User: What chemical problem does this site on the PglD N-terminal domain-containing protein from Clostridium pose for a 65-residue minibinder?

Target: MKKIAIIGDSKTFHSYLLKIFKLTGVEAEFFTKYAVKNEKQYDYVIFESTSNIKDILINGSYCLINMDLINFKNNNNINIYGNLITYGLGGKNTVTVSSMEDNNSFVYCLQRDVNHNALGIIEPEEIPVNMTFGNDQELYAAMVGITISLIEGKDISFLSKGKKLTVLS

Starting binder: MTEKEIKEFVKDYVEHEQSLLVVMQQIFFRLLLSGKYTDEAEKEEMKIVRKAYKKYKKIYDEENN

Backbone model:
């Protein structure tokens, strides 16, 4: 059971992330704003959207940051030990997506090395994904969900099974 | 970040048993936040990080073995 802290209030993000975990077999317990503590208790911490990020030492093995929605303008001192993975629609992020024109598929893009439980490295890769999405919040959830599934050593190759999945809506 | 600031950051992360990849991720993130990201800036900062990491990791391992 993985402990995942989510900073953000999007129900759409959370729902789609759960769909991905059901498909990939990641078992997770989610913690919201009230459960975030100054202790190293989390396997993953997801900064999904801007909230009051004040003088908090959030410790997790992996920290995932939405570079499109998180605003760090006012010197919030986040002292994060552990892996840090940026995601979003921008081309400089560690994780992004592309080829999203028909809302029925996208390409998951890992653009930099990521640690695999300290025993190995996940190398950059582009993975075609045949899943429908309705908005950016579902794409963000896909970025996070696929990334976590890869780190957890899950086989996600079934997500790229082509023509059979593209008919789903 | 200055070279001095990078070295201090690397030393701190080595003492907290963080891998080189983690330190590079953290420095990359701070460069992105600065609004001054260029490929050349990343290359230069990562050279400093790798050199400092090798030095401080060696010292840390000798003190803890």
């Amino acid at each position: 059971m993985k402990k995942i802290a989510i900073i953000g209030d999007s129900k759409t993000f959370h729902s789609y992330l759960l769909k991905i975990f059901k498909l990939t077999g990641v078992e997770a317990e989610f913690f919201t704003k009230y459960a975030v503590k100054n202790e190293k208790q989390y396997d993953y911490v997801i900064f999904e959207s801007t909230s009051n990020i004040k003088d908090i030492l959030i410790n997790g093995s992996y920290c995932l940051i939405n570079m499109d929605l998180i605003n760090f303008k006012n010197n919030n001192n986040i002292n994060i030990y552990g892996n840090l993975i940026t995601y979003g629609l921008g081309g400089k992020n560690t994780v992004t997506v592309s080829s999203m024109e028909d809302n029925n598929s996208f390409v998951y893009c890992l653009q930099r090395d990521v640690n695999h439980n300290a025993l190995g490295i996940i190398e950059p890769e582009e993975i075609p994904v045949n899943m429908t999405f309705g908005n950016d919040q579902e794409l963000y959830a896909a970025m996070v969900g696929i990334t976590i599934s890869l780190i957890e050593g899950k086989d996600i190759s079934f997500l790229s099974k082509g023509k059979k999945l593209t008919v789903l809506s | 970040m200055t070279e001095k600031e990078i070295k201090e950051f690397v030393k701190d992360y080595v003492e907290h048993e963080q891998s080189l990849l983690v330190v590079m991720q953290q420095i990359f993130f701070r460069l992105l936040l600065s609004g001054k990201y260029t490929d050349e800036a990343e290359k230069e900062e990562m050279k400093i990080v790798r050199k400092a990491y090798k030095k401080y990791k060696k010292i840390y391992d000798e003190e803890n073995n």

Model: The site mixes hydrophobic side chains with asparagine-rich loops, basic residues and exposed backbone. A binder has to cover the greasy parts without leaving polar groups buried and unpaired. Nothing here has been made or tested, so all structures and binding effects are predictions. In what follows, residues numbered below 50 are the binder's, and higher ones are the target's.

User: The first step is H16→F/F29→M/L33→Q. What happens?

Model: The modelled interface deteriorates sharply, with no reliable pose. In the starting binder, H16 hydrogen-bonds to target Y81, F29 lies against I65, M67, F72 and L84, and L33 touches F72. Losing that bond or thinning the hydrophobic cover could each be responsible.

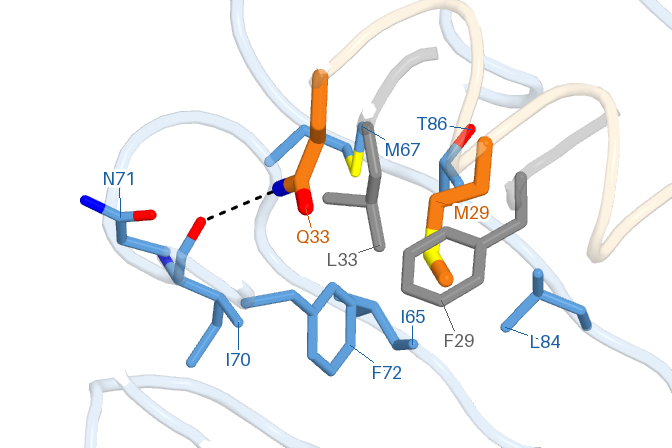
F29→M/L33→Q near target I65, M67, F72 and L84, with old side chains gray, new ones orange and target residues blue. Dashes in these pictures mark polar contacts in a single prediction; some don't hold up in repeat predictions, and the text doesn't count them.

User: What about F28→H, in helix 2?

Model: This is predicted to strengthen binding. F28 only rests against target R112, whereas histidine keeps that contact and hydrogen-bonds to R112 and the K92 backbone. A ring with polar nitrogens seems to suit these polar neighbours better. The mutation enters the working design.

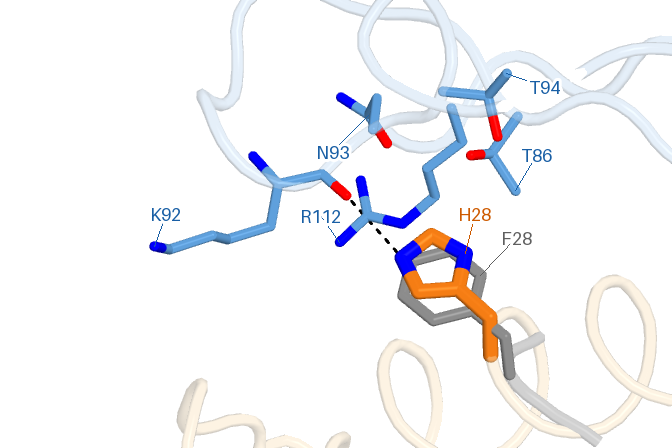
F28→H beside target K92 and R112.

User: And adding Q25→Y/F29→A/D39→N?

Model: Predicted binding weakens greatly, and the binder has no dependable placement. The mutations remove Q25's amide, which bonds to the target's L84 backbone, F29's ring on the hydrophobic patch, and the charge that pairs D39 with K92. Their effects cannot be separated.

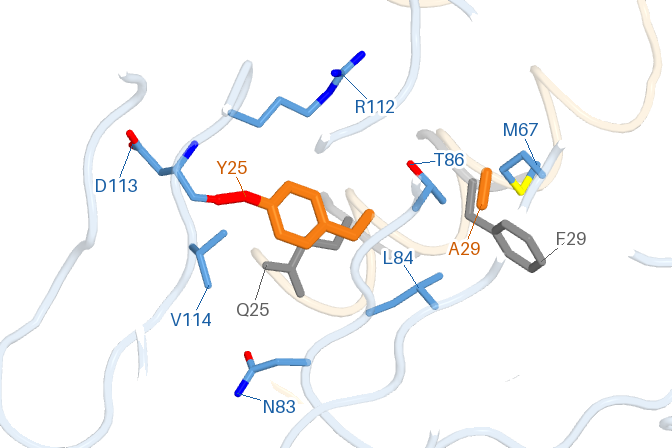
Q25→Y/F29→A near target M67, L84 and T86.

User: How does Q25→I fare alone?

Model: The modelled interface deteriorates severely, again without a trustworthy pose. Glutamine both lies against target L84 and hydrogen-bonds to its backbone. Isoleucine is shorter, branched and unable to make that bond, so the position probably needs reach and a polar tip.

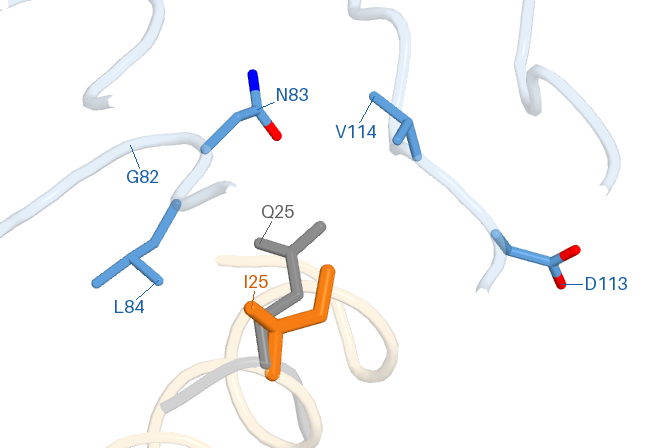
Q25→I beside target N83 and L84.

User: What does Y13→F do in helix 1?

Model: Predicted binding is essentially unchanged. The hydrogen bond to the target's I80 backbone goes with the hydroxyl, but the ring stays against Y81, which suggests that the ring matters more. The working design keeps tyrosine.

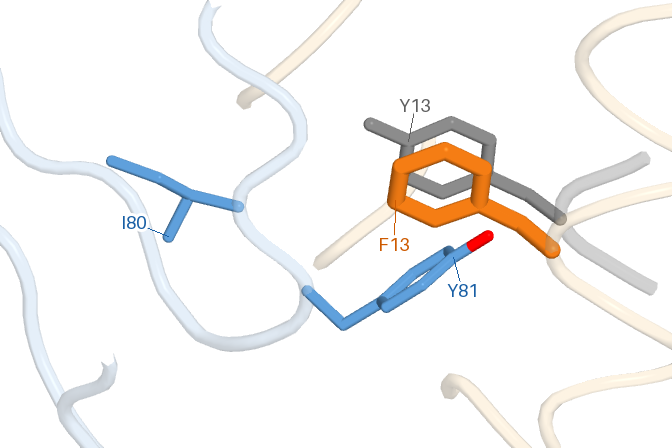
Y13→F beside target I80 and Y81.

User: And Q26→N, in helix 2?

Model: The modelled interface holds about level. Glutamine bonds to the backbone of target I80 and G82 and touches L84. The shorter asparagine retains only the I80 bond, which apparently suffices. This mutation is not adopted either.

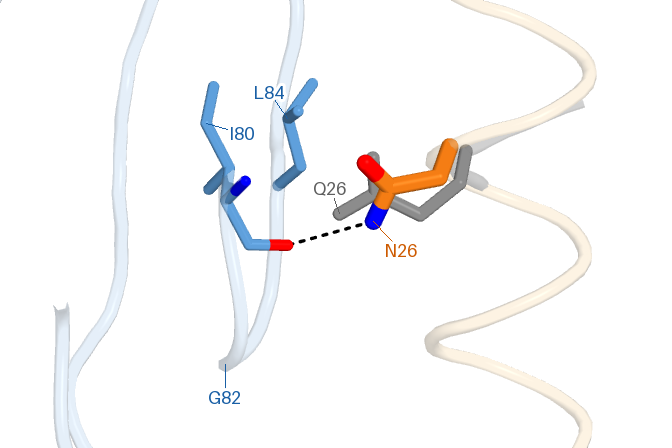
Q26→N near target I80, G82 and L84.

User: Suppose they are combined with another mutation, as Y13→F/Q26→N/L33→I.

Model: Together they improve the modelled interface and are carried forward. F13 now lies along target N79, I80 and Y81, while N26 both bonds to and rests against I80. Position 33 keeps F72 and trades M67 for N76. Binder F29 gains I78 and R30 bonds to N77, although some contacts go, including H28's bond to R112. The binder seems to settle against the asparagine-rich loop, but L33→I is not tested alone and cannot take sole credit.

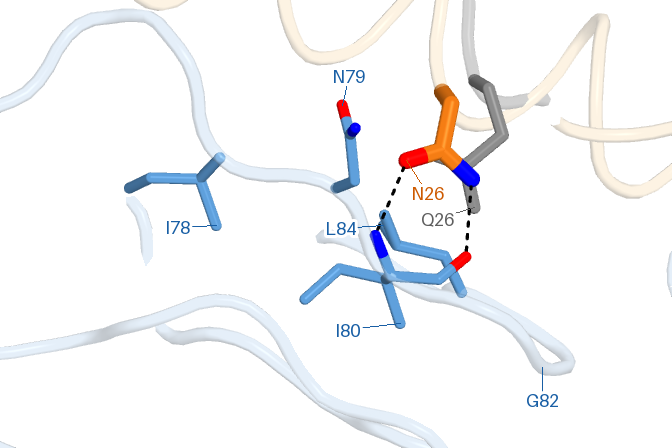
Q26→N with target I78, N79 and I80.

User: Next comes F9→V/H16→Y/R30→K/A41→K.

Model: The set is predicted to strengthen binding and joins the working design. R30 bonds to target N77 and N79, whereas lysine keeps N79 and reaches the backbone of N76 and I78, where carbonyls would suit its ammonium group. Y16 rests on Y81 as histidine does. F9 only grazes N79, and neither V9 nor either residue at 41 makes lasting contact. K30 is a plausible contributor, though its effect is not isolated.

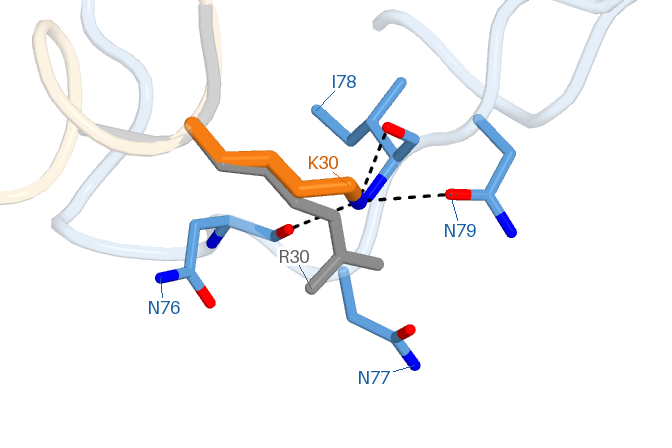
R30→K beside target N76, N77, I78 and N79.

User: What follows from D12→S, in helix 1?

Model: There is no appreciable change in predicted binding. Serine preserves the hydrogen bond to target Y81 while losing aspartate's packing against it, so a negative charge looks unnecessary here. The working design retains D12.

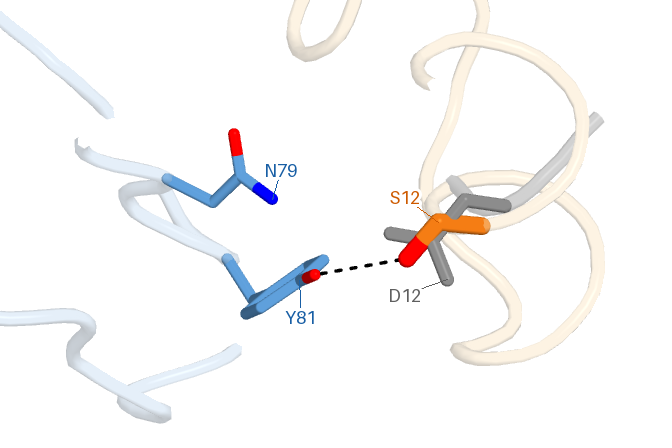
D12→S near target N79 and Y81.

User: How about Q18→N/V22→F/Q25→F?

Model: A steep deterioration of the modelled interface follows, leaving no credible pose. In the working design, Q18 bonds to target N59 and the G82 backbone, V22 sits against G82, and Q25 bonds to the L84 backbone. Bulky rings may crowd this close approach, and a shorter amide at 18 may fall short of its partners.

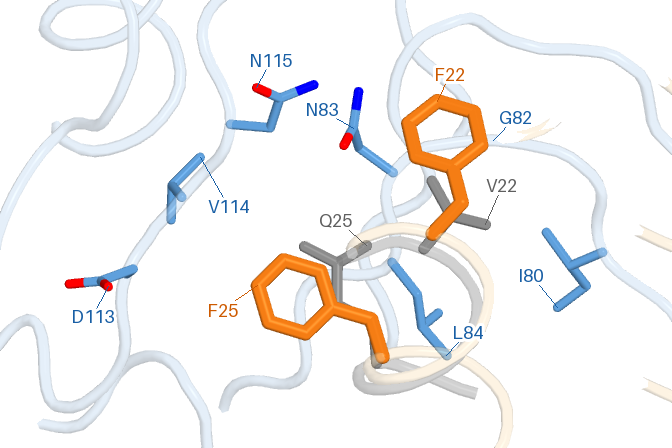
V22→F/Q25→F near target G82, N83 and L84.

User: And Y16→F/Q18→N/L32→M?

Model: These are predicted to weaken binding greatly, and the binder shifts. N18 leaves target N59, Y81 and G82 for N115, while F16 and D12 lose hold of Y81. M32 keeps leucine's contact with M67 and adds K92. Conservative as each mutation looks, together they appear to loosen the grip around Y81.

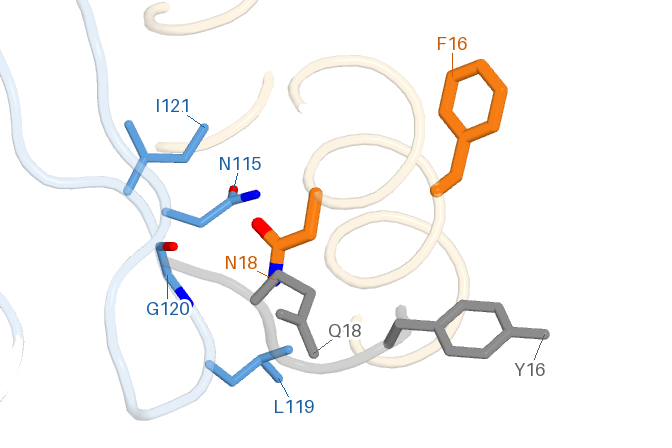
Y16→F/Q18→N near target N115, L119 and I121, with the old binder laid onto the new pose.

User: What is the result of N26→Y/H28→D/I33→V?

Model: The modelled interface deteriorates so far that no pose is convincing. A large ring replaces the amide bonded to the target's I80 backbone, and valine offers F72 less surface. Aspartate might seem a match for R112, but it cannot donate a hydrogen bond to the K92 backbone as histidine can. Any of these could contribute.

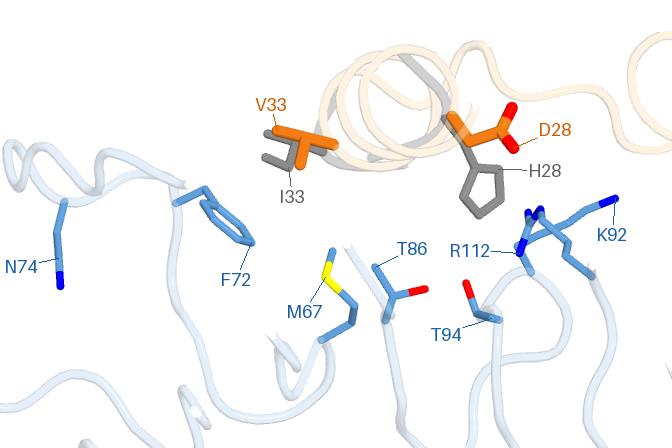
H28→D/I33→V near target F72, K92 and R112.

User: What if the same positions become N26→H/H28→F/I33→L?

Model: Binding is predicted to be much weaker. H26 touches target N79 and gives up the I80 backbone bond. F28 stays on R112 but loses the K92 bond, and L33 returns to M67 and F72, leaving N74 and N76. Binder K30 also stops packing against N76. The restored F28 and L33 are tolerated in the starting design, which casts some suspicion on H26 without isolating it.

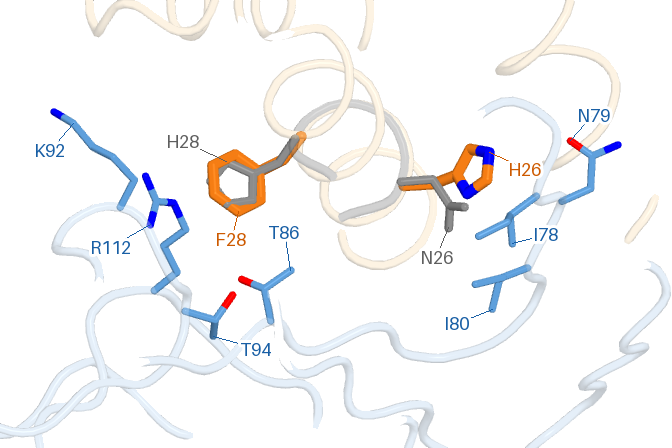
N26→H/H28→F near target N79, I80, K92 and R112.

User: Where does L21→H/N26→I/E42→V lead?

Model: To a large deterioration of the modelled interface, with the binder's placement uncertain. L21 normally covers target D113, V114 and N115, and histidine is a more polar replacement. Isoleucine cannot reproduce N26's bond to I80, nor valine E42's salt bridge with R112. Which loss matters most is unresolved.

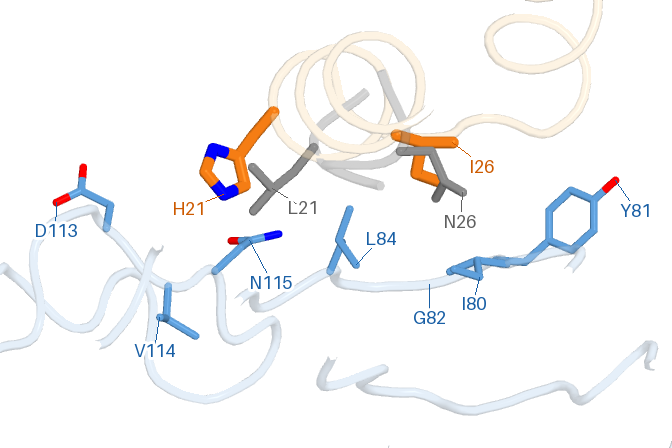
L21→H/N26→I near target I80, D113, V114 and N115.

User: What about Q18→R alone, in the loop after helix 1?

Model: Predicted binding weakens drastically. Arginine still lies on target Y81 and bonds to its backbone, but glutamine's bonds to N59 and G82 disappear. Further off, binder N26 stops packing on I80 and K30 loses N76. Glutamine's length and its ability to both donate and accept hydrogen bonds may help seat the whole binder.

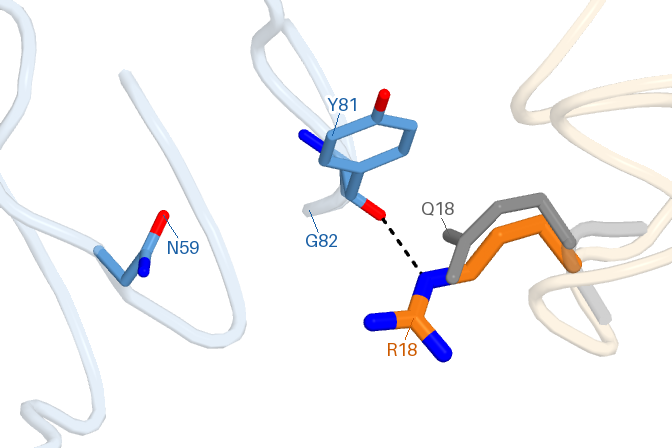
Q18→R beside target N59, Y81 and G82.

User: And V22→A, in helix 2?

Model: The modelled interface deteriorates, though less dramatically. Valine sits against target G82, while alanine only brushes G82 and N115. Binder Q25 leaves L84 for the D113 backbone, and D12 loses its bond to Y81. New bonds from S19 to N115 and H28 to R112 do not compensate. Valine probably fills the space over the glycine and keeps its neighbours aligned.

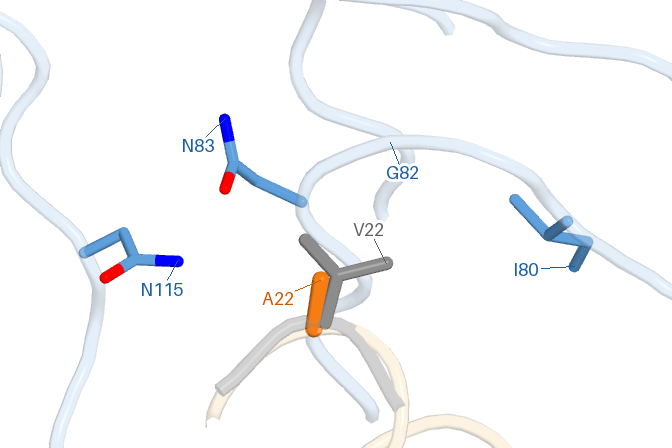
V22→A near target G82 and N115.

User: What does F13→K/I33→N/Y37→N do?

Model: It is predicted to weaken binding severely, and no well-defined pose emerges. F13 covers target N79 through Y81, I33 meets F72, N74 and N76, and Y37 rests on K92. Replacing them all with charged or small polar side chains probably strips away too much packing surface.

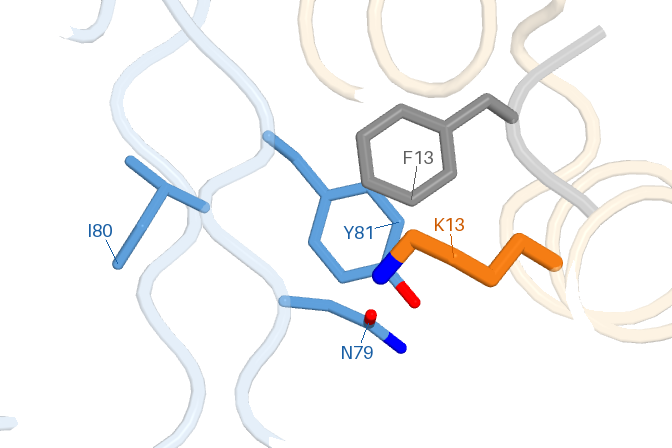
F13→K near target N79, I80 and Y81, with the variant laid onto the earlier design's pose.

User: Which design is best overall?

Model: The working design from step eight, which carries F9→V/Y13→F/H16→Y/Q26→N/F28→H/R30→K/L33→I/A41→K. It is predicted to bind far more strongly than the start, and its interface is modelled with confidence.

Final binder: MTEKEIKEVVKDFVEYEQSLLVVMQNIHFKLLISGKYTDEKEKEEMKIVRKAYKKYKKIYDEENN

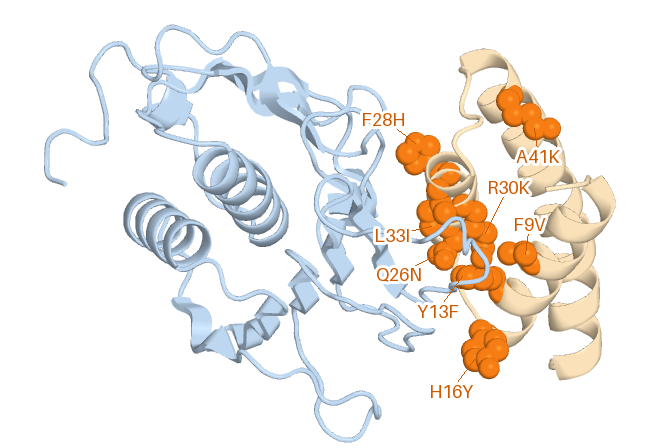
The final complex, with the target pale blue, the binder pale orange and side chains that differ from the start as orange spheres.

User: So what does this target want from a binder?

Model: The predictions favor polar side chains that reach the target's backbone, set among well-fitted hydrophobic ones. Single mutations give the clearest evidence: glutamine at 18 for N59 and G82, glutamine at 25 for L84, valine at 22 over G82, and histidine at 28 between K92 and R112. Position 26 accepts either amide for the I80 backbone, 13 takes phenylalanine or tyrosine against Y81, and 12 takes aspartate or serine.

Support for the rest comes from contacts and combined mutations. The favored design has F29, L32 and I33 over the patch around M67 and F72, L21 on V114, Y16 on Y81, and K30 at the asparagine-rich loop. Y37 and D39 meet K92, and E42 pairs with R112.

The predictions argue against arginine at 18, isoleucine at 25 and alanine at 22. Less directly, they discourage shortening 18, placing rings at 22 or 25, losing the amide at 26 or the ring at 29, and making 33 polar.